# Side-chain swaps in a nanobody designed against a DUF6894 domain

The target is a DUF6894 domain-containing protein from Alphaproteobacteria.

Target sequence: MPRYFFTVQGDPEPDREGNEIPDLALAKCEAVKMAGHLICDAASTFWDTQQFTMSVTNEAGLTLFTLEFLGLEAPSIMNWPGSTR

Starting nanobody, numbered sequentially along the chain: QVQLVESGGGLVQTGGSLRLSCAASGRTKYVYAVGWFRQAPGKEREFVSSIDLYDNETFYANSVKGRFTISRDNAKNTVYLQMNSLKAEDTAVYYCAADKISYTSGSNEDYYRYWGQGTQVTVSS

Predicted structure:
Amino acid sequence: MPRYFFTVQGDPEPDREGNEIPDLALAKCEAVKMAGHLICDAASTFWDTQQFTMSVTNEAGLTLFTLEFLGLEAPSIMNWPGSTR
Amino acid sequence: QVQLVESGGGLVQTGGSLRLSCAASGRTKYVYAVGWFRQAPGKEREFVSSIDLYDNETFYANSVKGRFTISRDNAKNTVYLQMNSLKAEDTAVYYCAADKISYTSGSNEDYYRYWGQGTQVTVSS
């Protein structure tokens, strides 16, 4: 069964153990669920970096796909209280 | 990475109830599948129940459906197994297991990366 490794940008500990998942479609589904939960758990601090990046690799180290979530503020609010700029 | 500690086992009479706890520590932000397994003396370890922490979907072995309930503490790293209407056949060491993907929240123990040391449940008549 193929093994997949899930690495979050900014996490100092890479995924060294991986998970056996039957196919790529299921691996992509699990990656989306994992990313959604991690972003939700960090919702109060997400805007510090305005991005979340997860890369998924196989046992050979080949990158299979990457997930990116970006937060972008409109220029019109740059000077408002709570703006990240 | 993740440590699991079971508690709540003990001796109980047939028809009684126990609640097991599985407390997780360490790198728990990546734990989203938790399962309970049990092993009676001289038998292979078998699936009891699991929970997908992404959406709180629960699964049960047929032998425990309607009697056991798996649940989680909302803000804590703790999963519970409420065991009601206990039978002699429920006597076993109960293990908590965990992993980071919800696909493994089914009955296959080979997909759970982290395991606790187990807690003894004994059901006497």

All structures and binding effects below are model predictions, and experiments might show something different.

## Trial 1: R27N

R27N replaces a CDR1 arginine that forms salt bridges with target D11 and E13, packs on E13 and hydrogen-bonds to its backbone. The swap is predicted to weaken binding, and the starting design remains the baseline. No reliable pose emerges, probably because the short, neutral asparagine cannot pair with this acidic loop as arginine does.

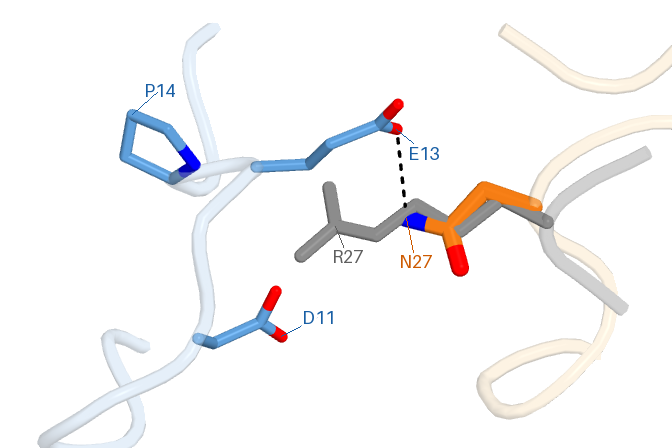
R27N beside target D11, E13 and P14, with the old side chain gray, the new one orange and target residues blue. Throughout, dashed lines are the polar contacts of just the one model drawn; only those that persist from model to model count as bonds in the text.

## Trial 2: K29L

K29L alters a CDR1 lysine that makes a salt bridge to target D11. The modelled interface deteriorates, and the swap is dropped. The nanobody has no well-defined placement, which suggests that a hydrocarbon side chain is a poor substitute for a positive charge beside this aspartate.

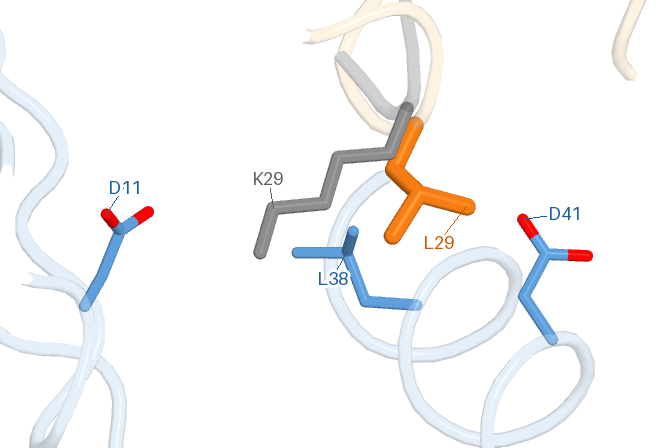
K29L with target D11, L38 and D41.

## Trial 3: Y103P

In CDR3, Y103 packs on target P22 and E30, and its backbone hydrogen-bonds to E30. Y103P is predicted to weaken binding and is not kept. The pose becomes uncertain. Proline lacks both the aromatic ring and a backbone NH, and either loss could loosen the loop.

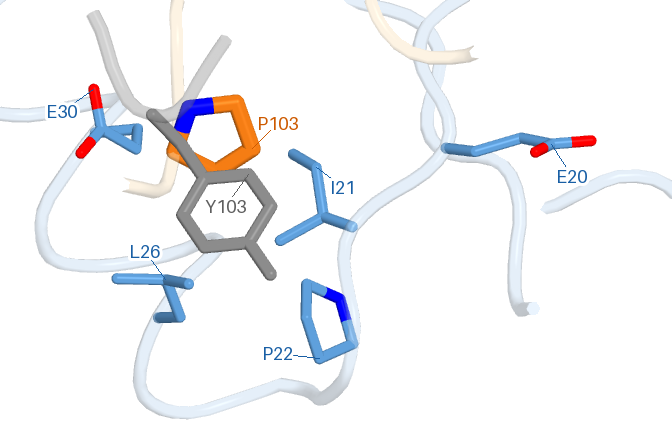
Y103P with target E20, I21, P22, L26 and E30.

## Trial 4: R27P+Y54G+S102G

This trial changes a residue in each CDR. R27 pairs with target D11 and E13, Y54 packs on helix residues K33, M34 and H37, and S102 hydrogen-bonds to E30 and K33. The modelled interface deteriorates, so the baseline stands. No dependable complex forms, plausibly because so many contacting side chains go at once, but their effects cannot be separated.

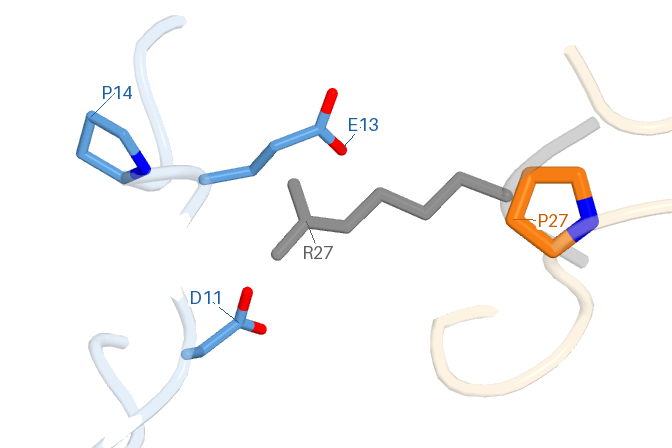
R27P with target D11, E13 and P14.

## Trial 5: Y54K

Y54K puts lysine in place of the CDR2 ring lying on target K33, M34 and H37. Binding is predicted to weaken, and tyrosine stays. The model cannot place the nanobody with confidence. Losing a broad packing surface is the likely cost, perhaps compounded by repulsion from target K33.

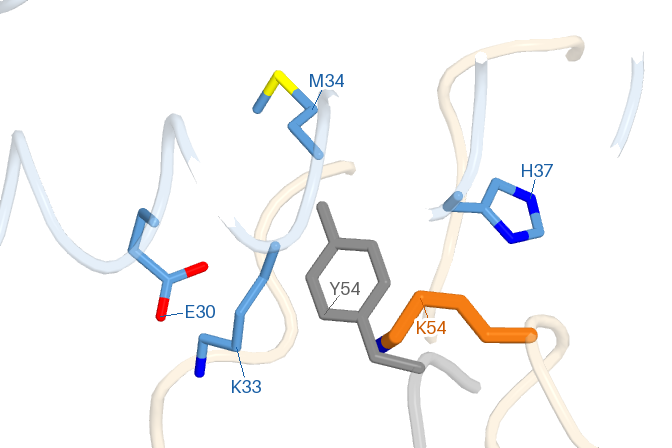
Y54K with target E30, K33, M34 and H37.

## Trial 6: Y30S

Y30 in CDR1 packs on target V8, D11 and L38 and hydrogen-bonds to D11. With Y30S the modelled interface deteriorates, and the swap is discarded. The binding geometry is unresolved. Serine retains a hydroxyl but is probably too short to cover the hydrophobic patch or reach D11.

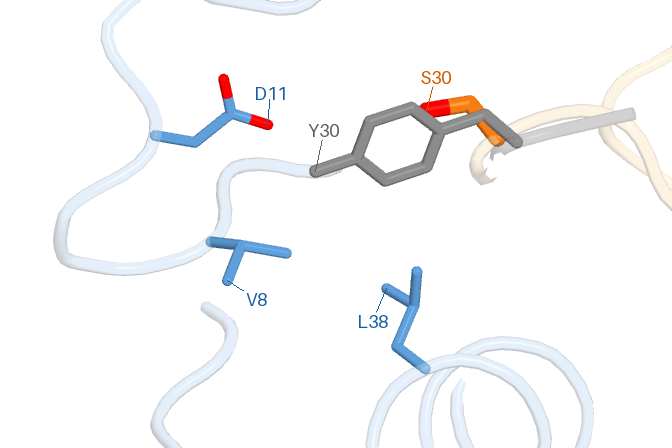
Y30S with target V8, D11 and L38.

## Trial 7: I101L

I101L exchanges a CDR3 isoleucine, which packs on target N19 and E30, for its isomer. The swap is predicted to strengthen binding greatly, and this design becomes the baseline. L101 keeps those contacts and also reaches target I21. Leucine branches farther from the backbone, which may fit it better between the target's loop and helix.

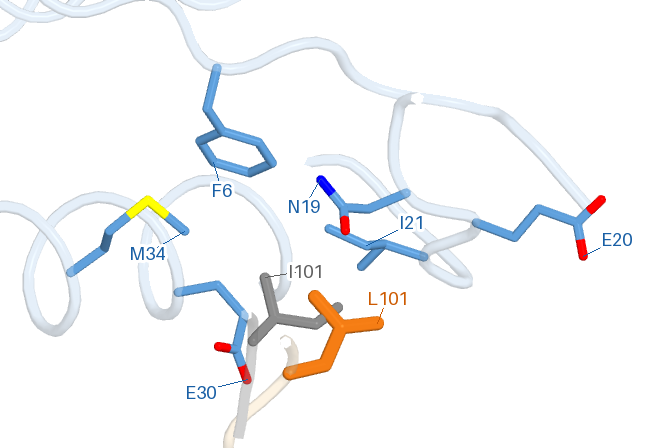
I101L with target F6, N19, E20, I21, E30 and M34.

## Trial 8: Y103F

Y103F removes the hydroxyl from a residue that now packs on target I21, P22, L26 and E30 and hydrogen-bonds to the E20 backbone and, through its own backbone, to E30. The modelled interface deteriorates sharply, and the baseline is unchanged.

F103 preserves the packing but loses those hydrogen bonds. CDR1 also shifts: R27 gains salt bridges to target D11 and E13 but leaves D15, Y32 meets H37, and Y30 leaves V8. The hydroxyl may help position CDR3, although the cost could also lie in this wider rearrangement.

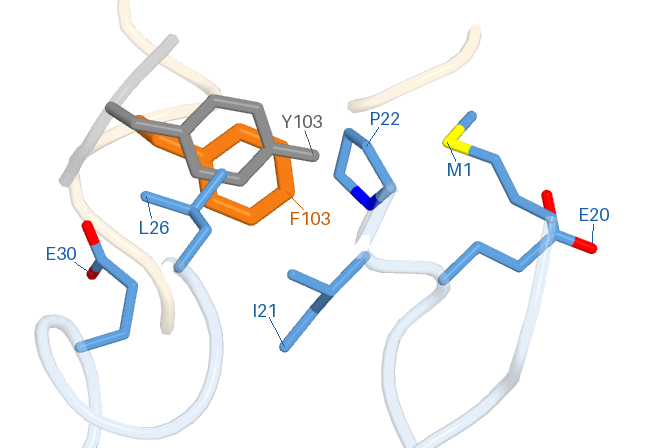
Y103F with target M1, E20, I21, P22, L26 and E30.

## Trial 9: Y30F+S102W+Y103F

All these swaps remove a hydroxyl. Y30 hydrogen-bonds to target D11 while packing on V8, M34 and L38, S102 bonds to E30 and K33, and Y103 bonds to the E20 backbone. Predicted binding weakens greatly, and the set is rejected. No credible pose is found. Y103F was already costly alone, so any further harm from F30 or the bulky W102 is unknown.

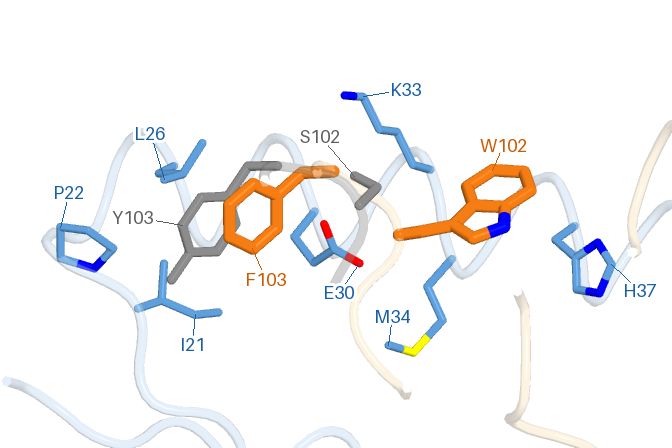
Y103F and S102W with target I21, P22, L26, E30, K33, M34 and H37.

## Trial 10: R113D

R113D reverses a charge in CDR3. The arginine forms a salt bridge with target E17 and bonds to the G18 backbone, but also sits near the like-charged target R3. The modelled interface improves, and the swap joins the baseline.

D113 makes no lasting contact with the target. Nanobody K100 takes over the bond to G18, while Y103 loses its packing on E30. Relief of the repulsion from R3 may outweigh the lost salt bridge.

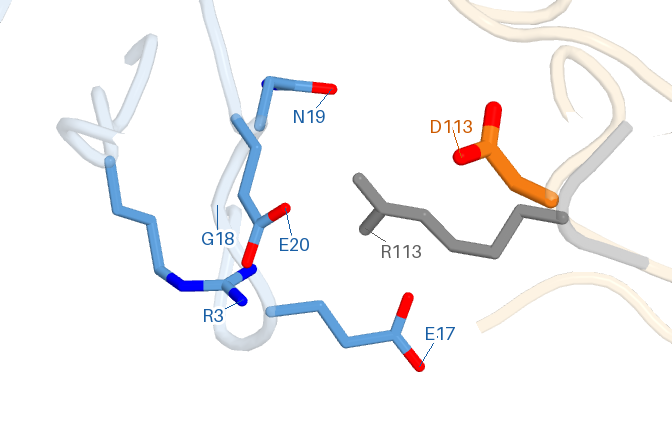
R113D with target R3, E17, G18, N19 and E20.

## Trial 11: L53G

L53G removes a CDR2 side chain that only grazes target H37. It is predicted to weaken binding, so leucine is retained. G53 has no persistent target contact, and its neighbour Y54 loses packing on target M34. Leucine may support the loop that presents Y54, whereas glycine makes it more flexible.

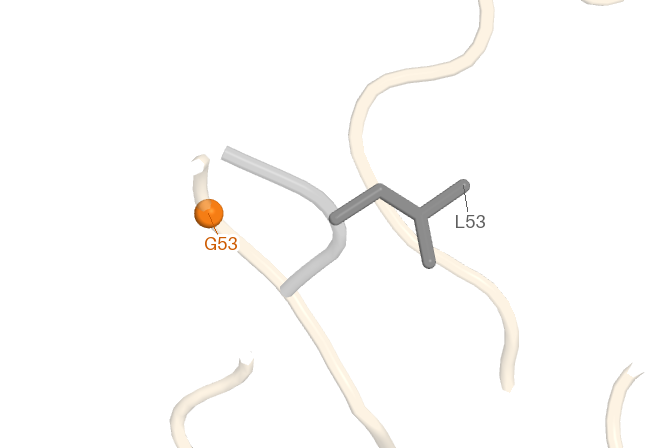
L53G, with the old binder laid onto the new pose and no target residue close enough to draw.

## Trial 12: Y114M

Y114, at the end of CDR3, packs on and hydrogen-bonds to target E17. Y114M causes the modelled interface to deteriorate markedly and is not adopted. Methionine merely brushes E17, and nanobody Q1 loses hydrogen bonds to target P14, R16 and E17. The tyrosine seems to hold this target loop where the nanobody's N-terminus can engage it.

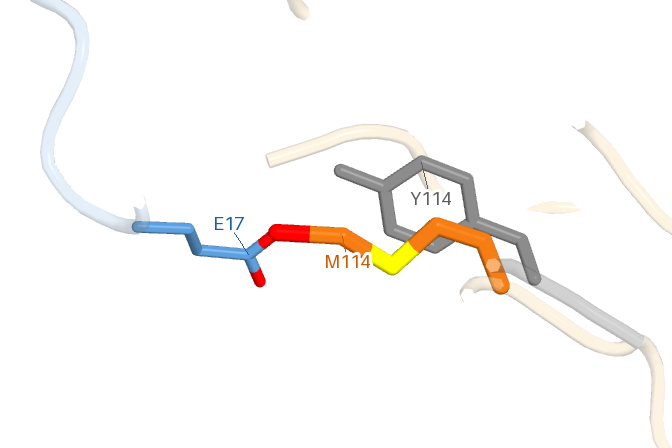
Y114M with target E17.

## Trial 13: D99I+T104L+G106L

These swaps place hydrophobic side chains at CDR3 positions that have no steady contact with the target in the baseline. Together they are predicted to strengthen binding, and all are carried forward.

None of the new residues engages the target consistently. Nanobody Y103 regains packing on target E30 but loses I21 and its bond to E20, and Y54 leaves M34. These contacts do not explain the gain. A change in CDR3 shape is possible, and no single swap can be credited.

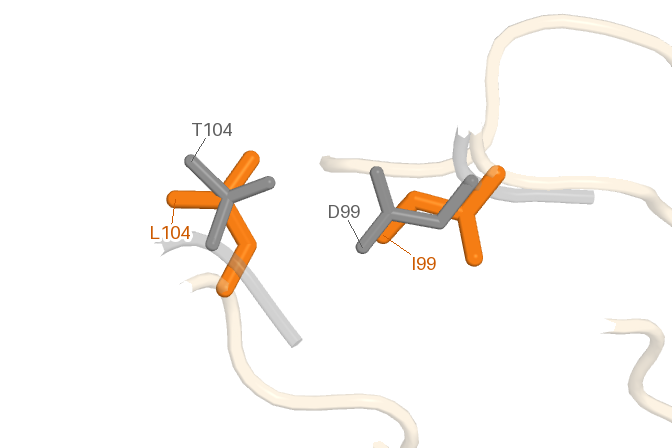
D99I and T104L, with no target residue close enough to draw.

## Trial 14: R27N+Y54V+L101F

R27 now bonds to the backbones of target F6 and E13, packs along E13 to D15 and forms a salt bridge with D15. Y54 packs on target K33 and H37, and L101 on N19, I21 and E30. Replacing them is predicted to weaken binding substantially, and the baseline holds. The model settles on no clear pose. R27N was unfavorable alone, but the shares of the smaller V54 and larger F101 are undetermined.

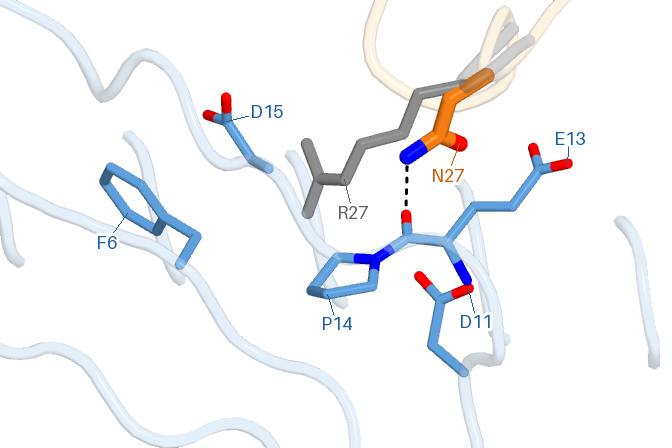
R27N with target F6, D11, E13, P14 and D15.

## Trial 15: S105D

S105D adds a negative charge at a CDR3 position with no stable target contact. Predicted binding is essentially unchanged, and the baseline keeps serine. D105 also stays clear of the target, which probably explains the tolerance.

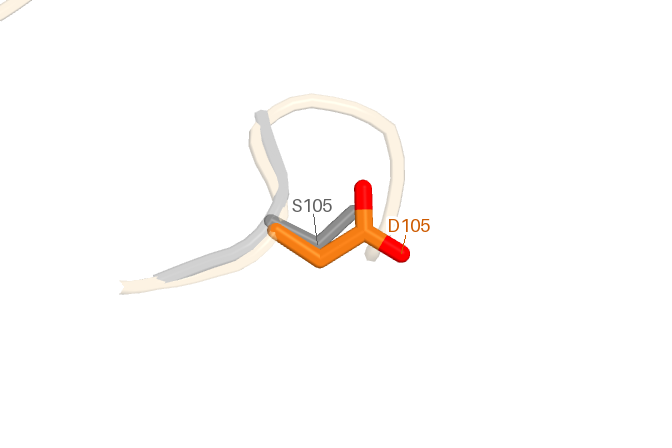
S105D, with no target residue close enough to draw.

## Trial 16: G26H

G26H adds a ring to a CDR1 residue that lightly contacts target E13. The modelled interface deteriorates, and glycine is kept. H26 makes only the same marginal contact. Nanobody K29 gains packing on target D11, and Y30 on P14 and D15, but Q1 loses packing on R16 and backbone bonds to R16 and E17. A side chain here may reshape CDR1 and displace the N-terminus.

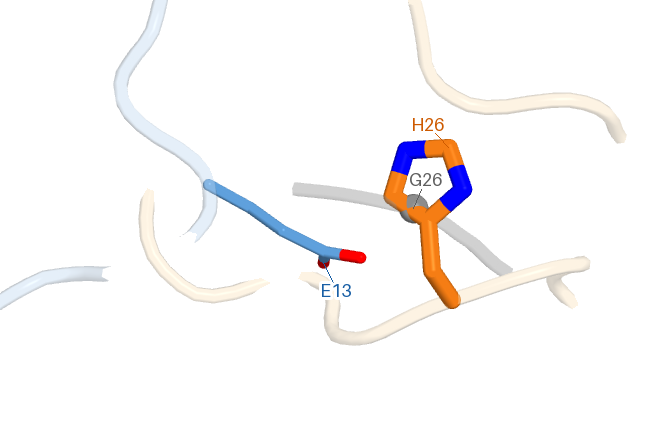
G26H with target E13.

## Trial 17: G26N+Y30K+Y54T

G26 skims target E13, Y30 covers V8, M34 and L38 while bonding to D11, and Y54 rests on K33 and H37. With these swaps, predicted binding weakens steeply, and none is retained. No trustworthy pose remains. Removing both aromatic rings is a plausible cause, consistent with Y30S and Y54K, though no swap is isolated here.

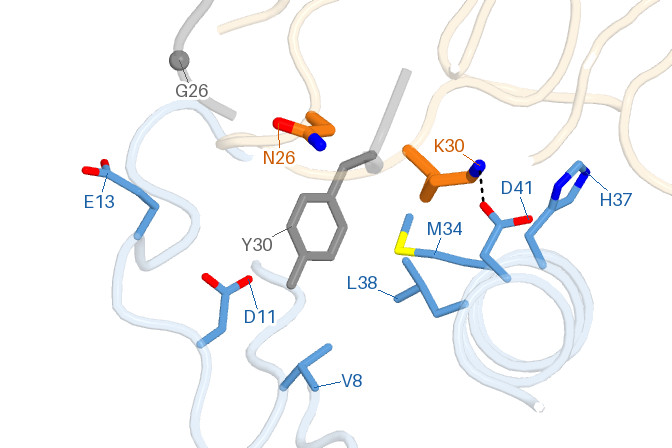
Y30K and G26N with target V8, D11, E13, M34, H37, L38 and D41.

## The final design and what the predictions favor

The best design carries D99I+I101L+T104L+G106L+R113D. Its interface is modelled with confidence, and it is predicted to bind far more strongly than the starting nanobody.

Final sequence: QVQLVESGGGLVQTGGSLRLSCAASGRTKYVYAVGWFRQAPGKEREFVSSIDLYDNETFYANSVKGRFTISRDNAKNTVYLQMNSLKAEDTAVYYCAAIKLSYLSLSNEDYYDYWGQGTQVTVSS

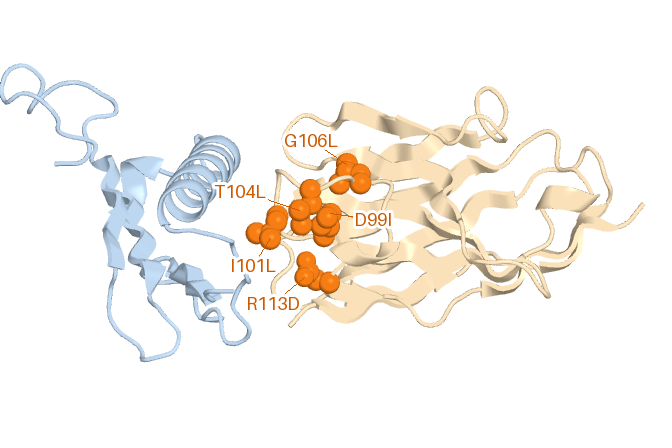
The whole final complex, with the target pale blue, the nanobody pale orange and side chains that differ from the start as orange spheres.

Along the target's acidic loop, the predictions favor positive side chains and hydrogen bonding. Nanobody R27 pairs with target D15, K29 with D11 and K100 with E17, while Y114 and Q1 also hold the stretch around E17.

On the helix and nearby hydrophobic surface, they favor tyrosines: nanobody Y30 on target V8, M34 and L38, Y54 on K33 and H37, and Y103 on L26 and E30. Leucine suits position 101, against target N19, I21 and E30, and the small, polar S102 bonds to E30. Away from direct contact, the models prefer L53, G26 and, as a group, I99, L104 and L106, while position 105 tolerates aspartate.

The predictions argue against neutralizing nanobody R27 or K29, replacing the interface tyrosines (even with phenylalanine at 103), and keeping arginine at 113, where its charge lies close to target R3.